This site on an HPr family phosphocarrier protein from a Clostridiales bacterium presents a mixed chemical problem. Its helices expose methionines and other nonpolar side chains that a binder can bury, but polar and charged groups lie close by and need hydrogen-bond partners or access to water.

The target sequence, possibly one domain of the protein, is: MTTIKPHTRAHIRLSNQTEVISFIQDLCKQEDSFAIENSTGNHRVNAKSVIGVMYTMMDFPEELYLVNDTNDGFIPSFVDAYRIP

The starting binder is a 119-residue nanobody: QVQLVESGGGLVQAGGSLRLSCGASGTDLSNAIVGWYRQASGKQRELVASIFSSGLTAYADSVKGRFTISRDNAKNTVYLQMNSLKPEDTAVYYCKAVYLSKYDAYPYWGQGTQVTVSS

Here is the predicted structure of the unmutated complex.
């Protein structure tokens, strides 16, 4: 049973292959563990995984939420280039 | 009207190979993200391979090194080459095409093709 807790999330959009590659490359420079989840949090993937990101883009295209699993509340500044409301 | 038709499934012995095809009509797959999903009996559907319109591919860990996704835009077809098949690969395989837009994703599914791998 997974307990969903409130946590800081960055709502992002990745619109093409170049953005996906760049986003993941920049995330991989961080030692922290990151996840992408959908709006409800019942779909959750490793944000450093191309297949995981593509899975979310295919099934939940407007619902990419980045979460830092190591340091809740810390979202790297490069992510700001992909943020949406 | 858009149709995706999978073909190439069947019965194969462990260690064998199959090539699945996903042919499209009524839409141009060159502009889509295409994925192969599978669903084994009693399990959740899972994405096993995906290909971007520009050619970036990604694979689930369970199939990496054994499966290859590719596209032939002249034939409007996406393929899944499955090598070194295992009984655990037994499932119905589906292709899905998604077109992203600002307001909506346009998902289209095929009907599925059964792959059965015997030991």
């Amino acid at each position: 049973m997974t307990t969903i807790k409130p946590h800081t999330r960055a709502h992002i959009r990745l619109s093409n292959q170049t953005e996906v590659i760049s986003f993941i490359q920049d995330l991989c420079k961080q030692e922290d563990s990151f996840a992408i989840e959908n709006s409800t949090g019942n779909h959750r993937v490793n944000a450093k995984s191309v297949i995981g990101v593509m899975y979310t883009m295919m099934d939940f295209p407007e619902e990419l939420y980045l979460v830092n699993d190591t340091n809740d509340g810390f979202i790297p500044s490069f992510v700001d280039a992909y943020r949406i409301p | 009207q858009v149709q995706l038709v999978e073909s190439g499934g069947g019965l194969v012995q462990a260690g064998g190979s199959l090539r699945l095809s996903c042919g499209a009509s009524g839409t141009d797959l060159s502009n889509a993200i295409v994925g192969w999903y599978r669903q084994a009996s009693g399990k959740q559907r899972e994405l096993v391979a995906s290909i971007f319109s520009s050619g970036l591919t990604a694979y689930a860990d369970s199939v990496k090194g054994r499966f290859t996704i590719s596209r032939d835009n002249a034939k409007n077809t996406v393929y899944l080459q499955m090598n070194s098949l295992k009984p655990e690969d037994t499932a119905v395989y589906y292709c899905k095409a998604v077109y992203l837009s600002k307001y909506d994703a346009y998902p289209y599914w095929g009907q599925g093709t059964q792959v059965t791998v015997s030991s």

All structures and binding outcomes here come from computation, not experiment. Residues are numbered sequentially along each chain, without an antibody numbering scheme. Every mutation is in the binder, and each design is built on and compared with the current lead.

The first design combines S54R, A58L and A105V. Initially, S54 in CDR2 hydrogen-bonds to target Q17, A58 in CDR2 contacts target V50 and I51, and A105 in CDR3 meets target P61. The combined change is predicted to help binding, and all three mutations are carried forward. R54 lies against target Q17, bonds to it through the backbone and also hydrogen-bonds to target T18. L58 reaches target M54 and Y55, while V105 spans target R13, P61 and E62. The larger side chains probably cover more surface, although their contributions cannot be separated.

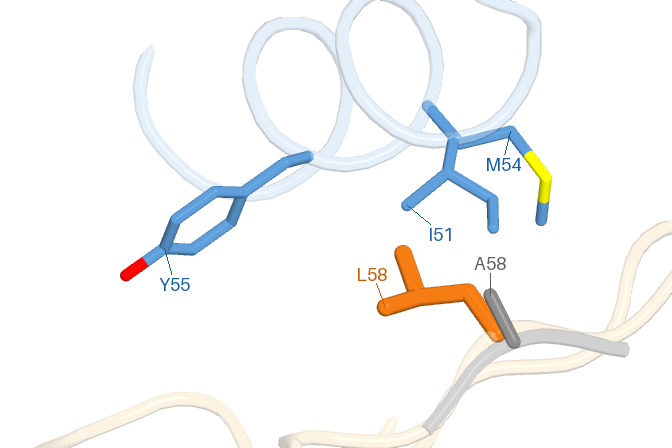
A58L beside target I51, M54 and Y55, with the old binder laid onto the new pose (old side chain gray, new orange, target blue). Each close-up shows one of several predicted models, with close polar atoms joined by dashes; the discussion ignores those that don't recur across predictions.

P107Q replaces a CDR3 proline that has no consistent target contact. The computed verdict is a probable improvement, and this design becomes the current lead. Q107 rests against target P61, although binder Y103 loses a backbone hydrogen bond to target R13. The added contact, or a backbone freed from the proline ring, may account for the gain.

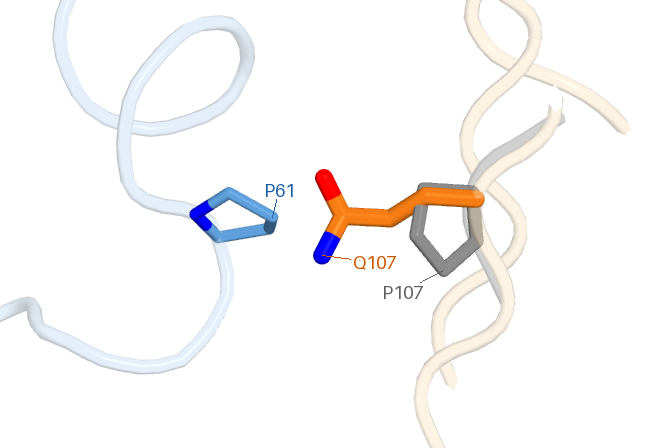
P107Q with target P61.

V98Y alters a CDR3 valine that contacts target M58 and P61. In this variant, the predicted association is far weaker than in the current lead. No reliable binding arrangement emerges, possibly because the aromatic ring exceeds the space available.

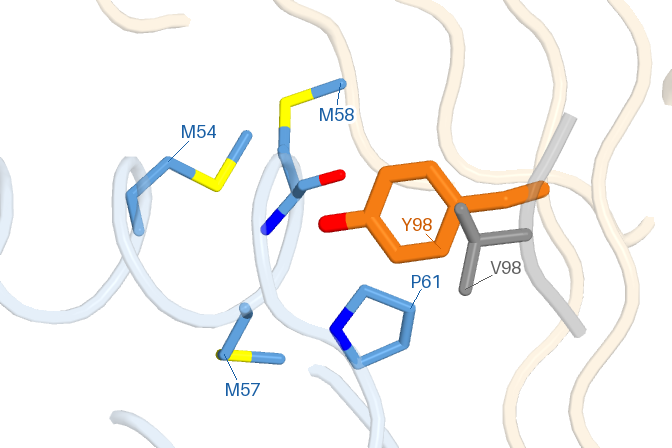
V98Y with target M54, M57, M58 and P61.

L56I changes a CDR2 leucine that touches target Q17 and M54 and makes a backbone hydrogen bond to that glutamine. Introduced into the current lead, the mutation is expected to loosen binding. I56 keeps both neighbours but loses the hydrogen bond, and binder F52 loses contact with target N16. Branching next to the backbone may shift the loop.

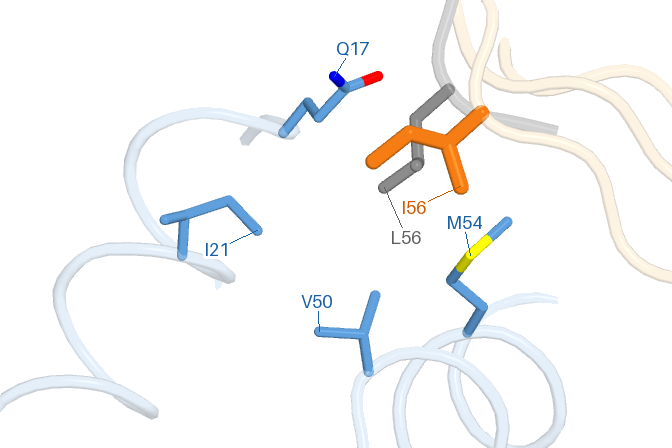
L56I with target Q17, I21, V50 and M54.

The next design combines L58N, V98W and D104K. In the current lead, L58 covers target I51, M54 and Y55, V98 meets target M58 and P61, and D104 in CDR3 only grazes target R13. The change is predicted to hurt binding severely, and no dependable complex is obtained. Crowding by W98 would agree with the tyrosine result, but the polar N58 and the charge reversal may also contribute.

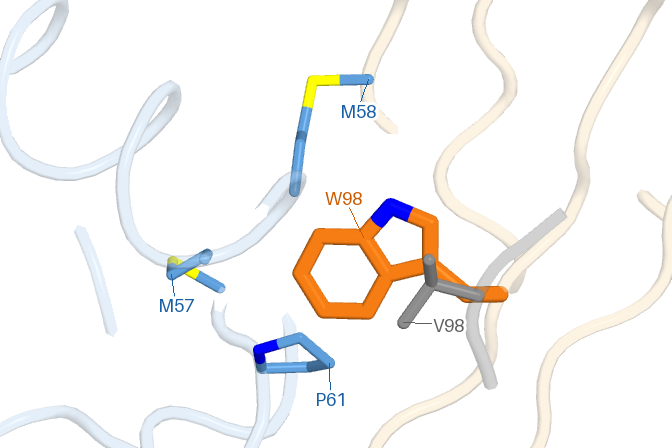
V98W with target M57, M58 and P61.

K96N shortens a CDR3 lysine that lies along target M58 and hydrogen-bonds to its backbone. The modelled result is a probable impairment, and a large one. The variant has no trustworthy placement on the target. Asparagine lacks the charge and is probably too short to supply either interaction.

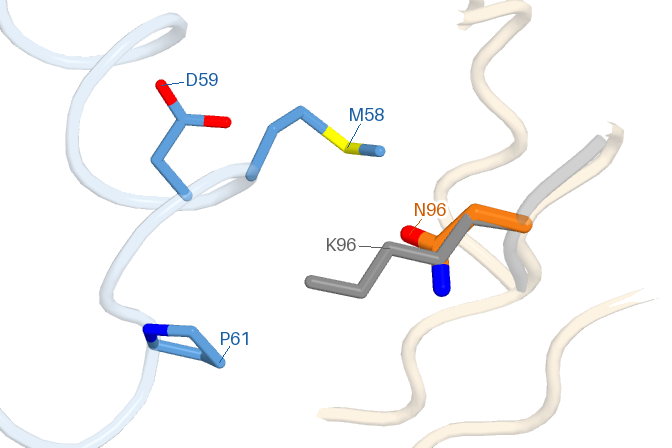
K96N with target M58, D59 and P61, the variant laid onto the earlier design's pose.

V105F enlarges the valine that contacts target R13, P61 and E62. The variant's computed hold on the target is much weaker than the current lead's. F105 retains target P61 and E62 but not R13, and binder Q107 loses target P61. The ring may displace the surrounding part of CDR3.

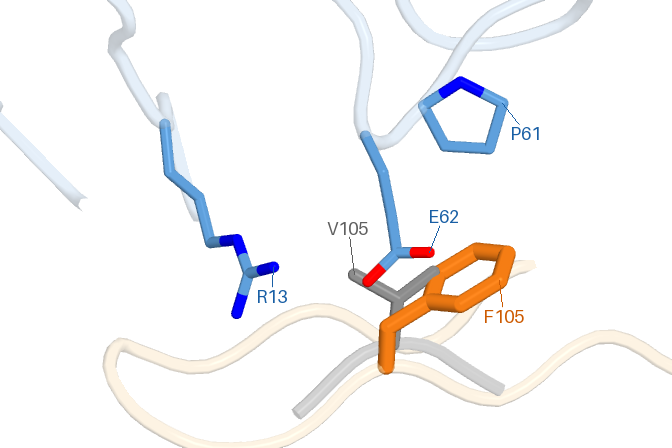
V105F with target R13, P61 and E62.

L58W places tryptophan where leucine meets target I51, M54 and Y55. Engineered into the current lead, it loosens predicted binding. W58 touches the same residues, so the contacts alone do not explain the decline. A broad, rigid ring may simply fit this patch less well.

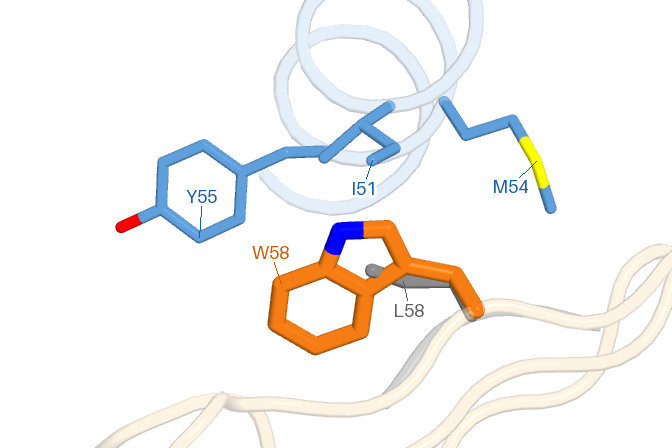
L58W with target I51, M54 and Y55.

L56Y returns to the leucine beside target Q17 and M54. This change is predicted to hurt binding greatly. Y56 adds contact with target V50 but, like isoleucine, loses the backbone hydrogen bond to target Q17. Both results suggest that the shape of leucine helps to seat CDR2.

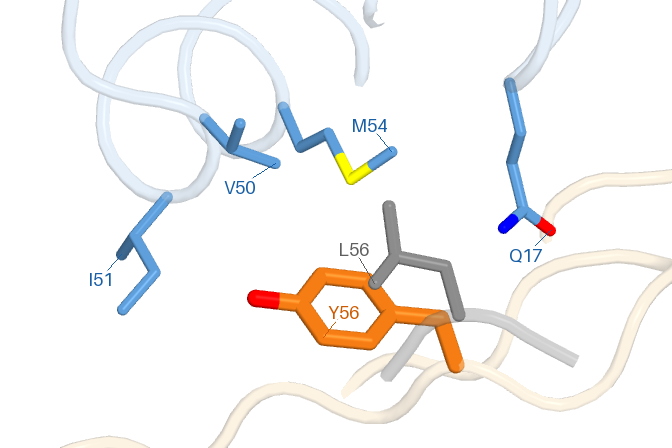
L56Y with target Q17, V50, I51 and M54.

S50Y, R54H and T57I are introduced together in CDR2. Beforehand, S50 contacts target M58, R54 hydrogen-bonds to target T18, and T57 brushes target I51 and M54. The computation indicates a probable major impairment, with no credible bound structure. Tyrosine may overfill the space occupied by serine, but no single mutation can be blamed.

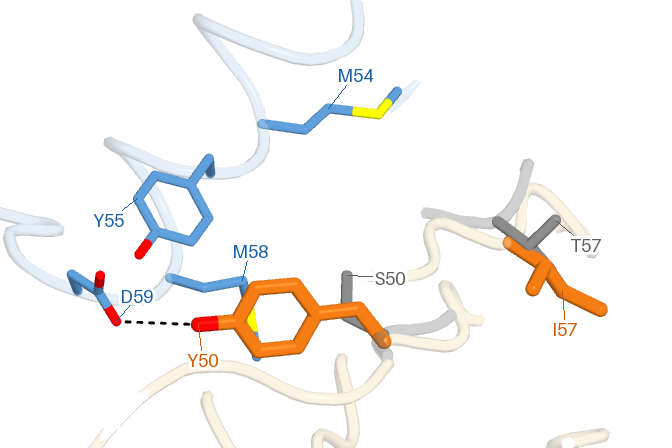
S50Y and T57I with target M54, Y55, M58 and D59.

Y103D replaces a CDR3 tyrosine in marginal contact with target R13. The variant is expected to bind about as strongly as the current lead, which is retained. D103 remains just as peripheral, suggesting that an acid near an arginine achieves little unless positioned to pair with it.

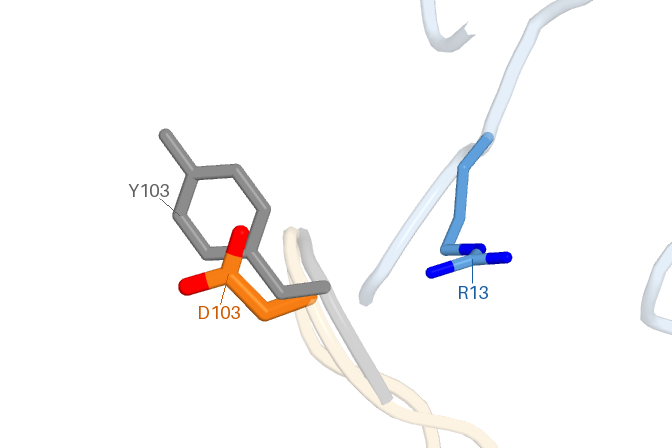
Y103D with target R13.

F52D substitutes the CDR2 phenylalanine that contacts target N16, Q17, V20, M54 and M57. Made in the current lead, the mutation sharply loosens modelled binding. D52 only skims target Q17 and T18. Binder L100 gains target M57, but binder S50 and L56 both lose interactions. A short, charged side chain probably cannot replace a ring covering this partly nonpolar surface.

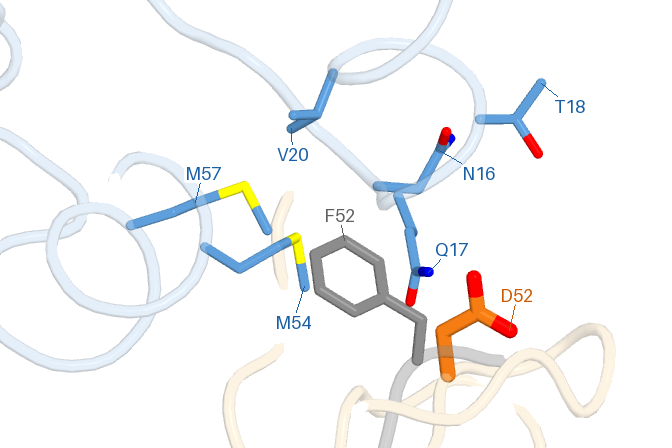
F52D with target N16, Q17, T18, V20, M54 and M57.

I33V trims a CDR1 isoleucine that touches target M58. The change is predicted to hurt binding. V33 still meets that methionine, but with one carbon fewer it presumably fills the space less completely.

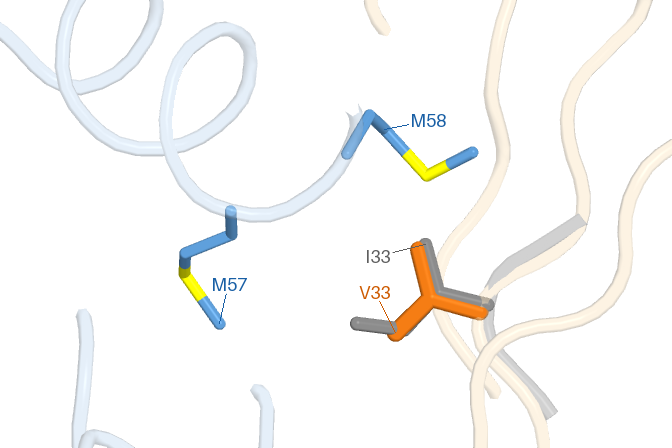
I33V with target M57 and M58.

The next design carries G35R, S50T and S101I. G35 in CDR1 lies at the edge of target M58, S50 contacts the same residue, and S101 in CDR3 makes a backbone hydrogen bond to target R13. The predicted effect is a probable severe impairment, and the complex cannot be modelled with confidence. Arginine in place of glycine could crowd the methionine, although the mutations are not tested separately.

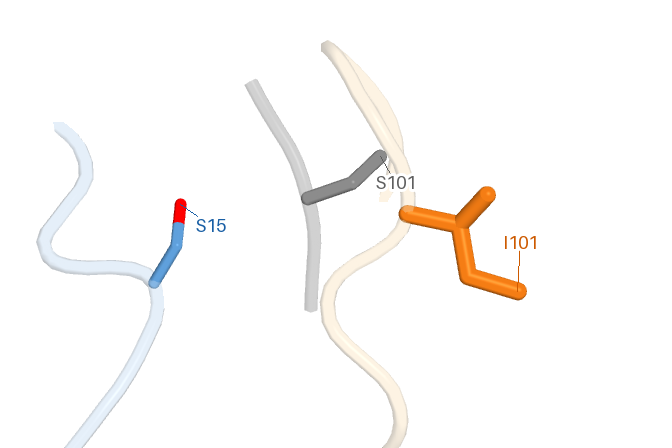
S101I with target S15, the variant laid onto the earlier design's pose.

I33L exchanges the isoleucine beside target M58 for its isomer. The computed association is stronger than in the current lead, and this design takes its place. L33 contacts target M57 as well as M58, and binder L56 gains target V50. Together with the valine result, this suggests that reach matters here, since leucine carries its branch farther from the backbone.

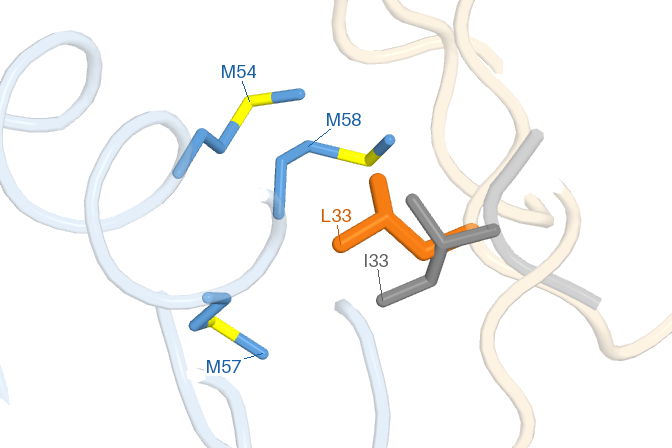
I33L with target M54, M57 and M58.

F52W, L100P and Q107A are applied together. F52 contacts target N16, Q17, V20 and M57, L100 in CDR3 meets target R13 and S15, and Q107 touches target P61. In the current lead, these mutations are expected to loosen binding substantially. W52 keeps the same partners, P100 trades target R13 for M57, and A107 makes no lasting contact. Binder G55 and L56 lose their backbone hydrogen bonds to target Q17, while those from CDR3 rearrange. Both loops appear disturbed, but the responsible mutation is unresolved.

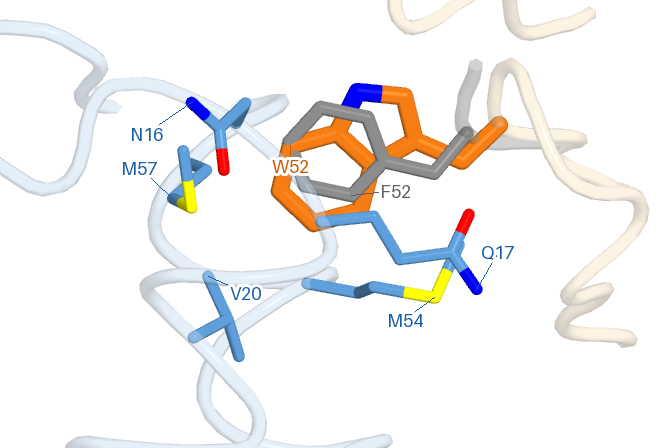
F52W with target N16, Q17, V20, M54 and M57.

D104N removes the charge from an aspartate on the fringe of target R13. The change is predicted to be neutral for binding and is not carried forward. N104 makes similarly slight contact, so the charge probably contributes little.

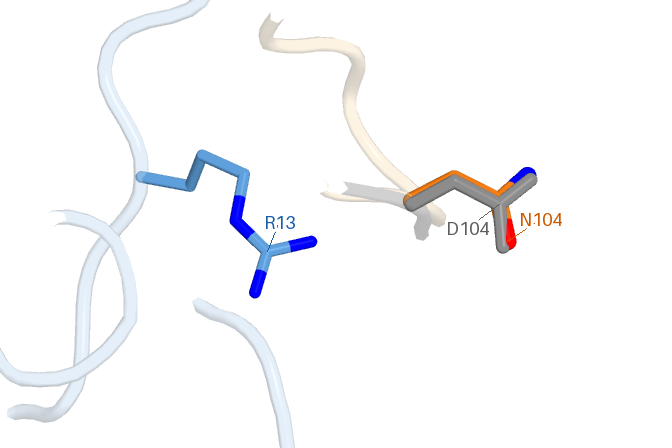
D104N with target R13.

L58M replaces the leucine against target I51, M54 and Y55. The modelled outcome is probably no real change, and leucine is retained. Binder M58 keeps target I51 and M54 but not Y55, and binder K102 loses its hydrogen bonds to the backbone of target A81 and R83. Despite these losses, a flexible nonpolar chain of similar size seems an adequate substitute.

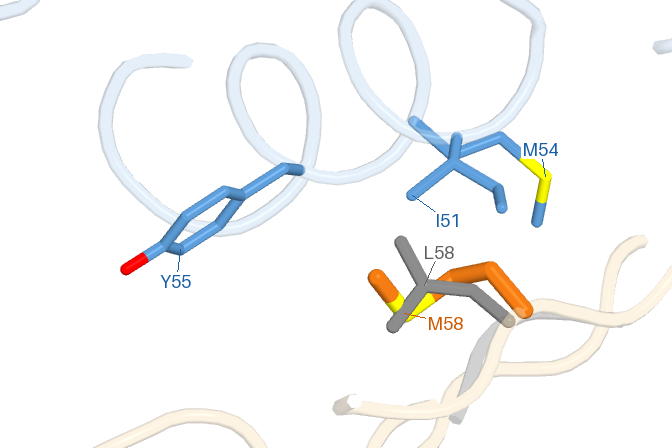
L58M with target I51, M54 and Y55.

G55T adds a side chain to a CDR2 glycine whose backbone hydrogen-bonds to target Q17. Predicted binding is about as strong as in the current lead, which stays unchanged. T55 also hydrogen-bonds to target Q17, while binder R54 and L56 lose their backbone bonds to it. Binder F52, S53 and L56 gain contacts with target S15, Q17 and V20, respectively, which may offset the losses.

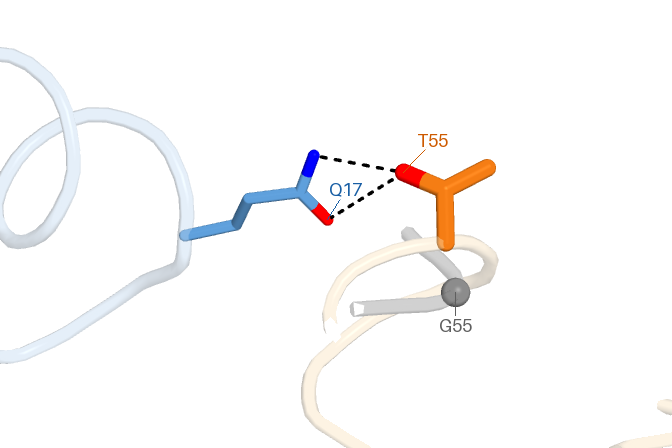
G55T with target Q17.

The best design overall carries I33L, S54R, A58L, A105V and P107Q. It has a confidently modelled interface and is predicted to bind far better than the starting nanobody.

Its sequence is: QVQLVESGGGLVQAGGSLRLSCGASGTDLSNALVGWYRQASGKQRELVASIFSRGLTLYADSVKGRFTISRDNAKNTVYLQMNSLKPEDTAVYYCKAVYLSKYDVYQYWGQGTQVTVSS

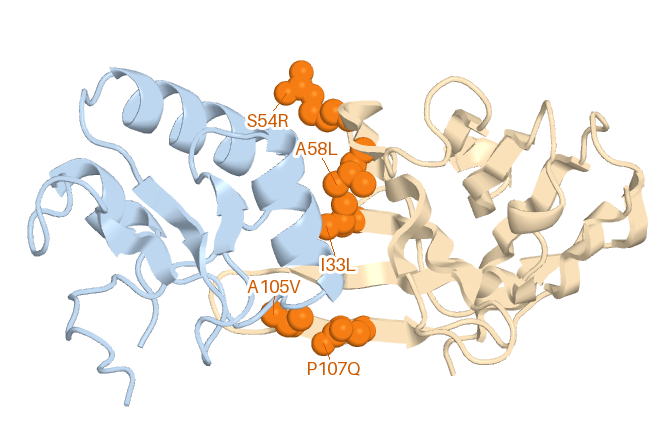
The final complex, with the target pale blue, the binder pale orange and side chains that differ from the start as orange spheres.

The predictions favor close, mostly nonpolar coverage of the target's methionine-rich helix. Around target M57 and M58, they favor leucine at binder position 33, a compact valine at 98 and a long lysine at 96 that reaches the target backbone. Framework Y37 and L47, which are not varied, also contact this helix. Target I51, M54 and Y55 suit leucine or methionine at binder position 58. Phenylalanine at binder position 52 and leucine at 56 cover the region around target Q17, where CDR2 also supplies hydrogen bonds. Near target P61, glutamine is favored over proline at binder position 107, and valine over phenylalanine at 105.

Binder positions 55, 103 and 104 tolerate the substitutions tested, with no predicted gain. The predictions disfavor aromatic rings at binder positions 56, 58, 98 and 105, isoleucine at 56, shorter side chains at 33 and 96, and an acid at 52. Enlarging G35 or S50 is also suspect, although that evidence comes only from combined mutations.